# Design review of a minibinder against a Cytophagales DUF4296 protein

The surface that the binder covered on its target, a DUF4296 domain-containing protein from Cytophagales, was largely helical, with aromatic side chains set among lysines and arginines. The binder was a three-helix miniprotein of 67 residues.

Target sequence: MKKTISLFAMLLISIFYCYQTSYAQQANGISAEQKAKVKAQIAEDIAKLSLNDGQKKSYKDITIKYVKQFQGLKNSSSGRFAKYRKFKSIISAKNKEMKKVLSKPQYQIYLDTQEKRIEEMKSRQ

Starting binder sequence: SRRRRRMERYREAFFNVMDAFFAGGPDESEEMLEELIAEAEENGDEEILEEALEELMDFLLRLNFNQ

The two are predicted to dock like this:
Amino acid sequence: MKKTISLFAMLLISIFYCYQTSYAQQANGISAEQKAKVKAQIAEDIAKLSLNDGQKKSYKDITIKYVKQFQGLKNSSSGRFAKYRKFKSIISAKNKEMKKVLSKPQYQIYLDTQEKRIEEMKSRQ
Amino acid sequence: SRRRRRMERYREAFFNVMDAFFAGGPDESEEMLEELIAEAEENGDEEILEEALEELMDFLLRLNFNQ
């Protein structure tokens, strides 16, 4: 881990600051249809991961938090490569939070599900 | 067409960068991305690379909104 990674970390901190400002302005723009789809996805994940009641609350809160961050990223004025790097950073942060909530076997299923969804997207291309 | 094939090539390359990232190699993922950008610049394909990335970001954001 060298100076280049530190520069990316500093860039990401700056982006998160700007993103939080933009995010607050855009949070009310999530459509009822999008909310319904997020709710349905959460319900599927709860069943697949066999979450207990405490995990369900945390899983919902984390999922919604990061959906809002992805919405802010989509609507931001950042360049495309900056958006791609931000996207990767947001996913990494989400996975770190999920790792704290999920058991080791549940976290592995969570990761496998994420990979499966990406693979489905690749096949639709 | 040659343009379509180049678009498909760059799209596949972005997926490979994503695969490296999710496999737990974020430093390798960034190295691969920098190499891809340099390759496109050398080939004069910057516009095509940006179009491929824009399409990918659109799809990735839709998937994370459960679209």

Every structure and outcome here was computed, and none was confirmed by experiment. Each step made one mutation in the working design, meaning the best binder up to that point, and was judged against it.

Step 1. The modeled complex suggested that L60M loosened binding. The leucine, in binder helix 3, had rested against target F87, and with methionine the binder could not be placed reliably. A longer, more flexible chain may have fitted that ring less well. Leucine stayed.

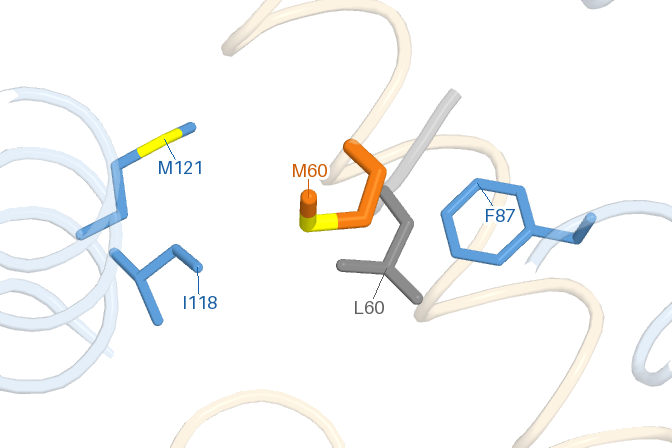
L60M near target F87, I118 and M121, with the old side chain in gray, the new one in orange and target residues in blue. Dashes in these pictures mark polar contacts in a single prediction; the description keeps to bonds found in a majority of the models.

Step 2. With F65R, the binder was expected to bind less tightly. At the end of helix 3, the phenylalanine had lain against target V67, F70 and Q71, while the variant had no dependable pose. A positive charge probably suited this largely nonpolar patch poorly, and the mutation was dropped.

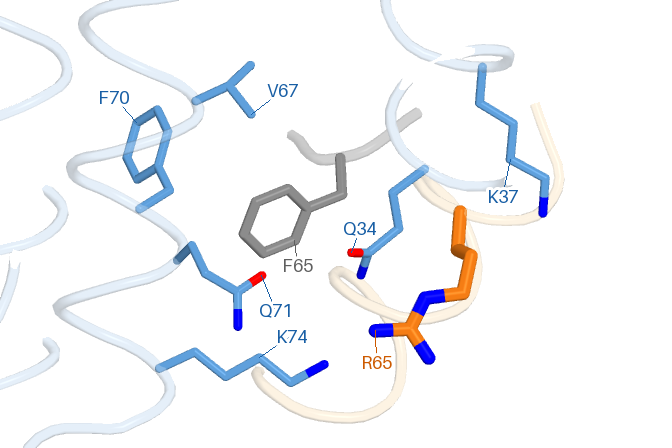
F65R laid onto the earlier design's pose, near target V67, F70, Q71 and K74.

Step 3. Engineering in L63E left the binder, by prediction, about as tight a partner as before. The glutamate in helix 3 kept leucine's contact with target M121 and added a salt bridge to target R124. Binder N66 and Q67 reached target K94 and Q114, respectively, but binder N64 left target F70 and F87, and binder F65 left target V67. The gains and losses may have canceled, and L63 was retained.

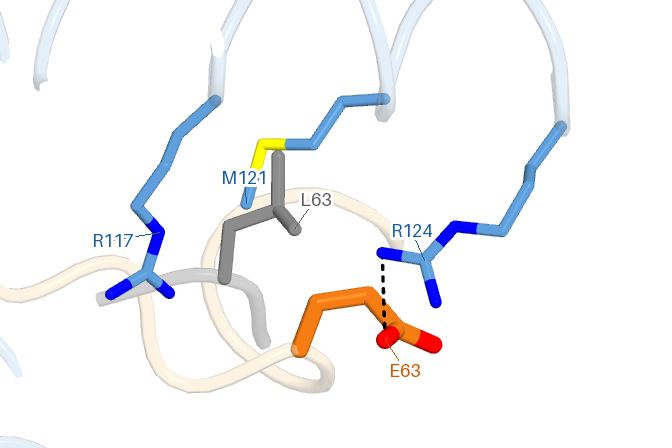
L63E beside target R117, M121 and R124.

Step 4. For L53Y, the model expected binding to fall sharply. This helix 3 leucine had nestled among target R80, F81 and Y84, and tyrosine left the binder's placement uncertain. The site plausibly required leucine's shape, which a large, rigid ring could not reproduce. The mutation was set aside.

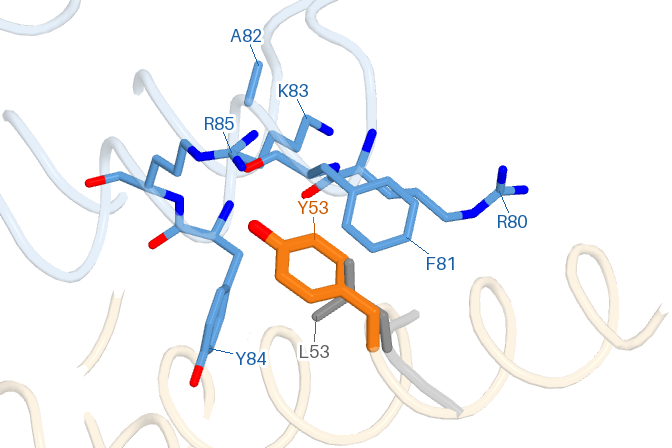
L53Y superimposed on the earlier design's pose, among target R80, F81 and Y84.

Step 5. The F22Q variant was predicted to gain affinity. In helix 1, the phenylalanine had touched target I91, Q114 and I118, whereas glutamine hydrogen-bonded to target N95. Elsewhere, binder E12 formed a salt bridge with target K122, binder F15 met target I118 and binder F21 met target S89, although binder E30 lost its bridge to target K88. The slimmer, polar side chain may have let helix 1 settle more favorably. F22Q entered the working design.

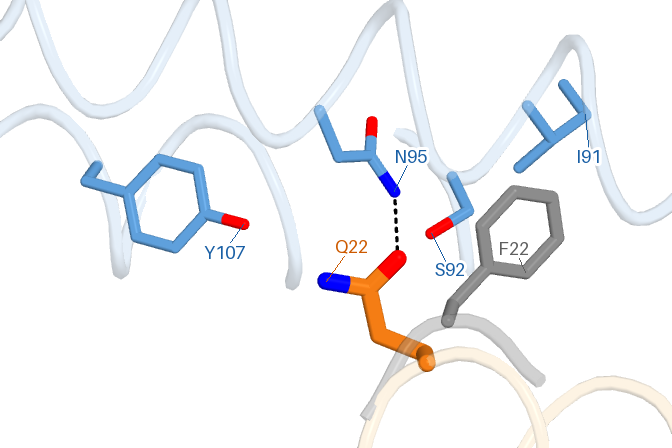
F22Q with the old binder laid onto the new pose, near target I91, S92, N95 and Y107.

Step 6. Modeling suggested that F14P greatly loosened binding. The helix 1 phenylalanine had pressed against target F81 and Y84 and made a backbone hydrogen bond with the latter. No trustworthy complex emerged with proline, which removed the aromatic ring and may also have distorted the helix. F14 was kept.

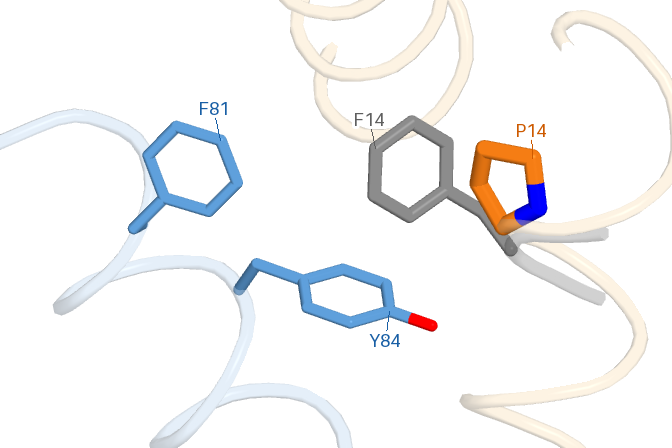
F14P laid onto the earlier design's pose, beside target F81 and Y84.

Step 7. With E30D, the binder was expected to bind far less tightly. The glutamate in helix 2 had lain along target R85 and formed a salt bridge with it, but the variant's position was unresolved. Aspartate carries the same charge on a chain one carbon shorter, so reach was the likely problem. The working design was unchanged.

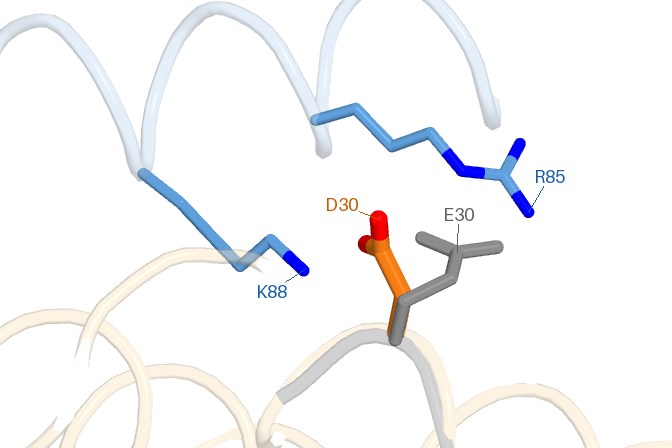
E30D overlaid on the earlier design's pose, near target R85 and K88.

Step 8. Introducing E54Y made the binder a much looser partner in the prediction. This helix 3 glutamate had both packed against target R80 and paired with its charge. Tyrosine cannot supply that salt bridge, which may explain why the variant lacked a convincing pose. It was discarded.

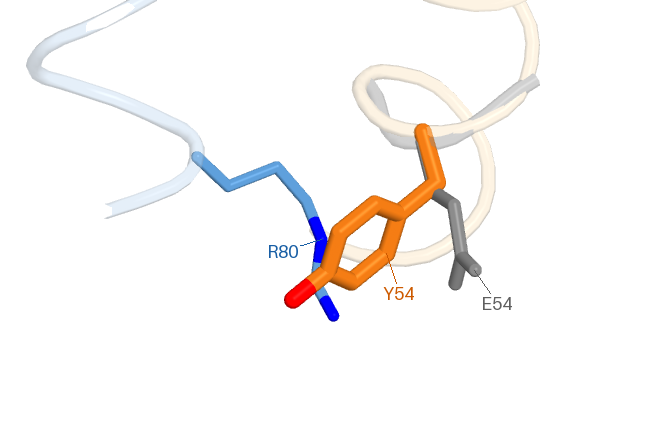
E54Y laid onto the earlier design's pose, next to target R80.

Step 9. For E50P, the model expected a steep fall in binding. Binder E50 had also formed a salt bridge with target R80, and the proline variant could not be positioned with confidence. Loss of the charge, strain in helix 3 or both could have been responsible. Glutamate remained.

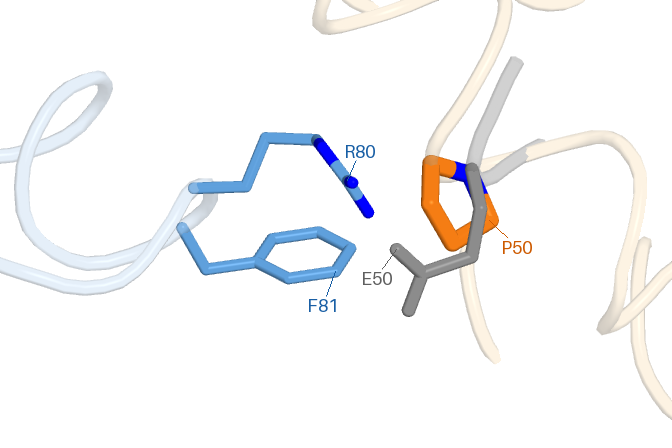
E50P superimposed on the earlier design's pose, near target R80 and F81.

Step 10. The L53I variant was predicted to lose much of its affinity. Leucine's fit against target R80, F81 and Y84 gave way to an uncertain complex. Isoleucine is the same size and similarly nonpolar, but branches closer to the backbone and favors helices less, so greasiness alone seemed insufficient here. It was not adopted.

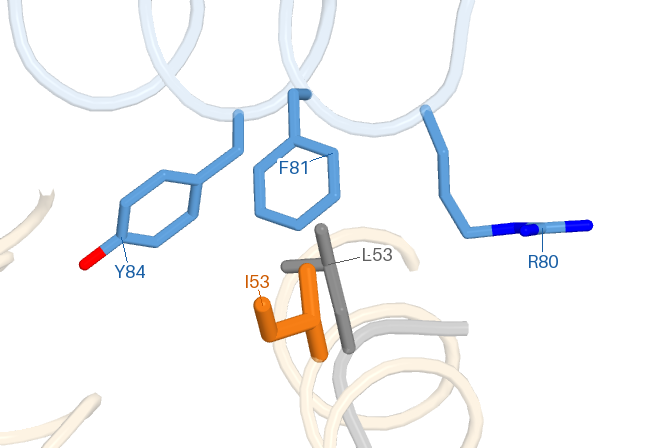
L53I laid onto the earlier design's pose, among target R80, F81 and Y84.

Step 11. The model suggested that F14M loosened binding considerably. Where phenylalanine had met target F81 and Y84, methionine gave no reliable arrangement. Methionine sits comfortably in helices, so this result and F14P together pointed to a need for the aromatic ring itself. F14 again stayed.

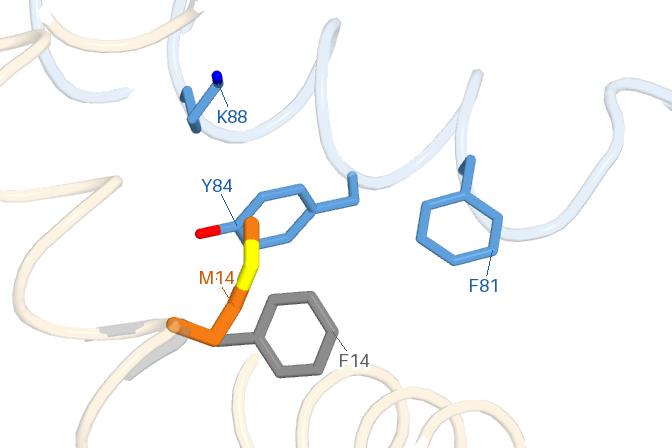
F14M overlaid on the earlier design's pose, near target F81, Y84 and K88.

Step 12. With L61F, the binder was expected to bind more tightly. The helix 3 leucine had contacted target K74 and F87, and phenylalanine kept both while extending to target L73. Binder L56 gained contact with target Y84, while binder Q22 lost its hydrogen bond to target N95 and binder F59 left target I118. The broader ring probably filled spare room at this site. L61F joined F22Q in the working design.

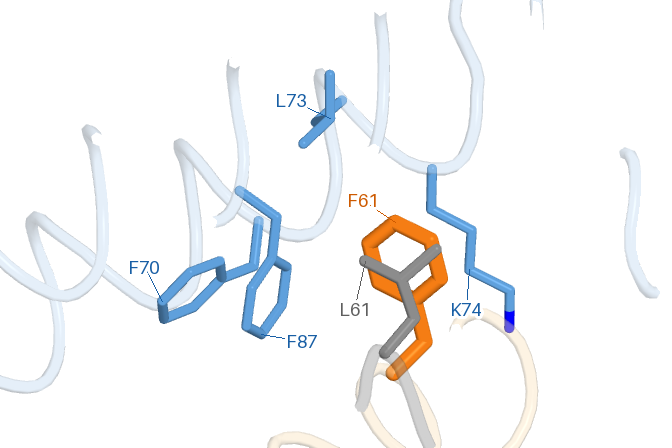
L61F among target F70, L73, K74 and F87.

Step 13. Engineering in L53K gave the target a far looser predicted partner. No dependable pose replaced leucine's packing against target R80, F81 and Y84. Lysine lacked the branched, nonpolar shape that the site appeared to need, and its charge may also have been repelled by that arginine. Leucine was retained.

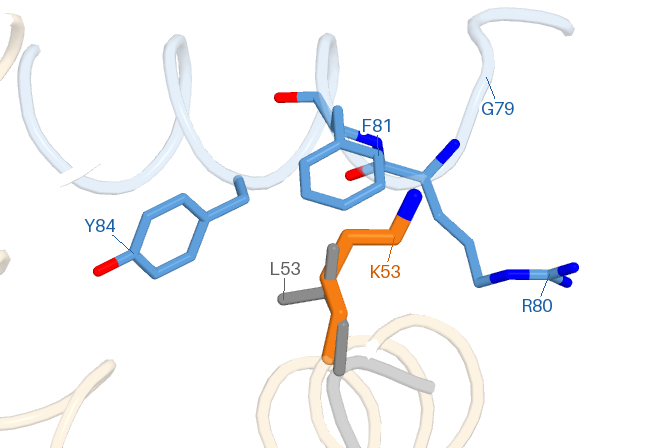
L53K laid onto the earlier design's pose, near target G79, R80, F81 and Y84.

Step 14. For F65I, the model expected binding to rise substantially. Isoleucine gave up phenylalanine's contact with target V67, kept target F70 and Q71, and added target K74 and Q34, including a backbone hydrogen bond with Q34. Binder Q22 regained its hydrogen bond to target N95 and packed against it, and binder F59 returned to target I118, while binder L56 left target Y84. Taken with F65R, this suggested that a compact, nonpolar side chain seated the end of helix 3 better. F65I was carried forward.

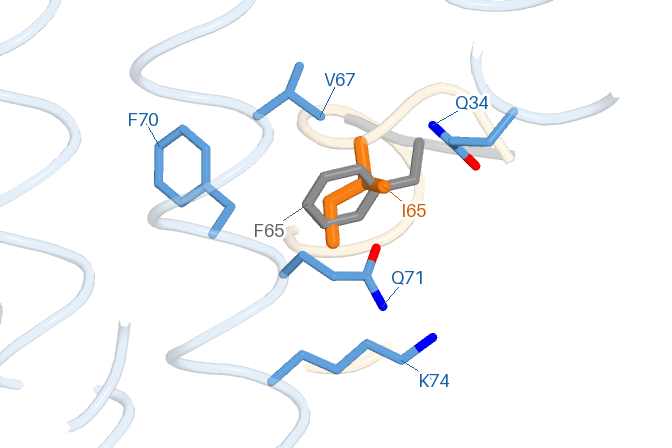
F65I beside target Q34, V67, F70, Q71 and K74.

Step 15. The N64L variant was predicted to suffer a large loss of affinity. In helix 3, leucine touched target F70 and F87 just as asparagine had. Binder L33 gained contact with target F81, and binder N66 lost contact with target Q41. These small shifts did not explain so large a drop. N64 stayed.

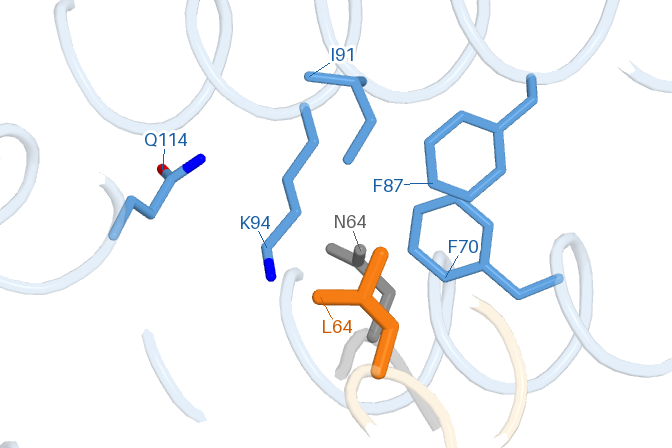
N64L near target F70, F87, I91, K94 and Q114.

Step 16. The modeled complex suggested that A23R left binding essentially unchanged. Neither side chain at this helix 1 position engaged the target consistently, which probably accounted for the tolerance, though binder Q22 stopped packing against target N95. The working design kept alanine.

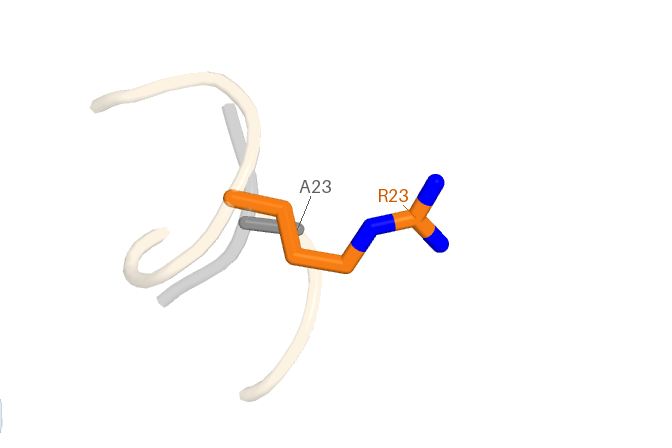
A23R, with no target residue close enough to be drawn.

Step 17. With L33Y, the binder was expected to bind much less tightly. Tyrosine kept the helix 2 leucine's contacts with target Y84 and R85 and added target F81, and binder E30 recovered its salt bridge to target K88. However, binder F14, V17 and F21 lost their respective contacts with target F81, K88 and S89. The larger ring may have made room for itself at the expense of helix 1, and it was not kept.

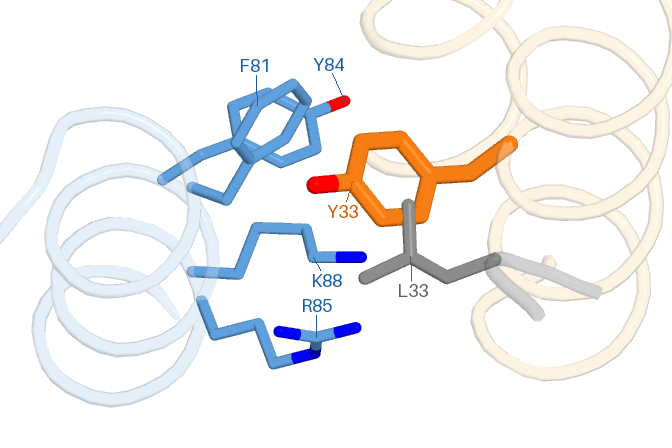
L33Y among target F81, Y84, R85 and K88.

The best design overall was F22Q+L61F+F65I, which had a confidently modeled interface and was predicted to bind far more tightly than the starting binder.

Final binder sequence: SRRRRRMERYREAFFNVMDAFQAGGPDESEEMLEELIAEAEENGDEEILEEALEELMDFLFRLNINQ

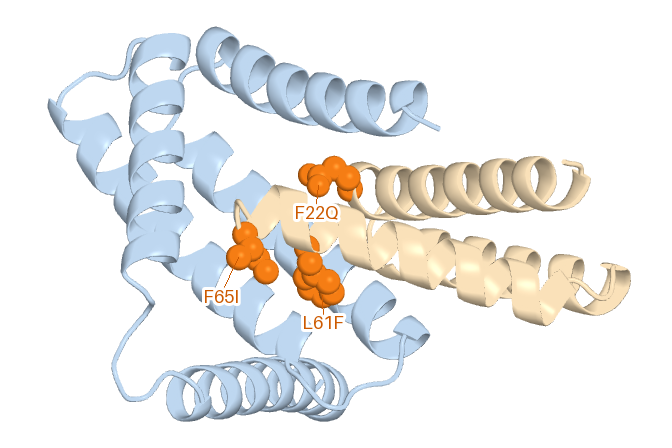
The whole final complex, with the target in pale blue, the binder in pale orange and the side chains changed by F22Q+L61F+F65I as orange spheres.

For this target, the predictions favored closely fitted nonpolar side chains around its F81, Y84 and F87: a phenylalanine at binder position 14 and leucines at 33, 53 and 60. Binder M18 and M57 shared that surface but were never varied. Next to it, the predictions favored glutamates, with binder E30 and the untested E34 facing target R85, and binder E50 and E54 facing target R80. The predicted gains came from a polar glutamine at binder position 22 beside target N95, an aromatic ring at 61 reaching target L73, and a compact isoleucine at 65 against target Q34 and F70.

The predictions argued against proline at binder positions 14 and 50, shortening or removing the glutamates that met the arginines, tyrosine at 33 or 53, positive charge at 53 or 65, and leucine in place of binder N64. Even mild-looking substitutions such as L53I and E30D carried large predicted costs, so at these positions shape and reach appeared to matter alongside chemical class.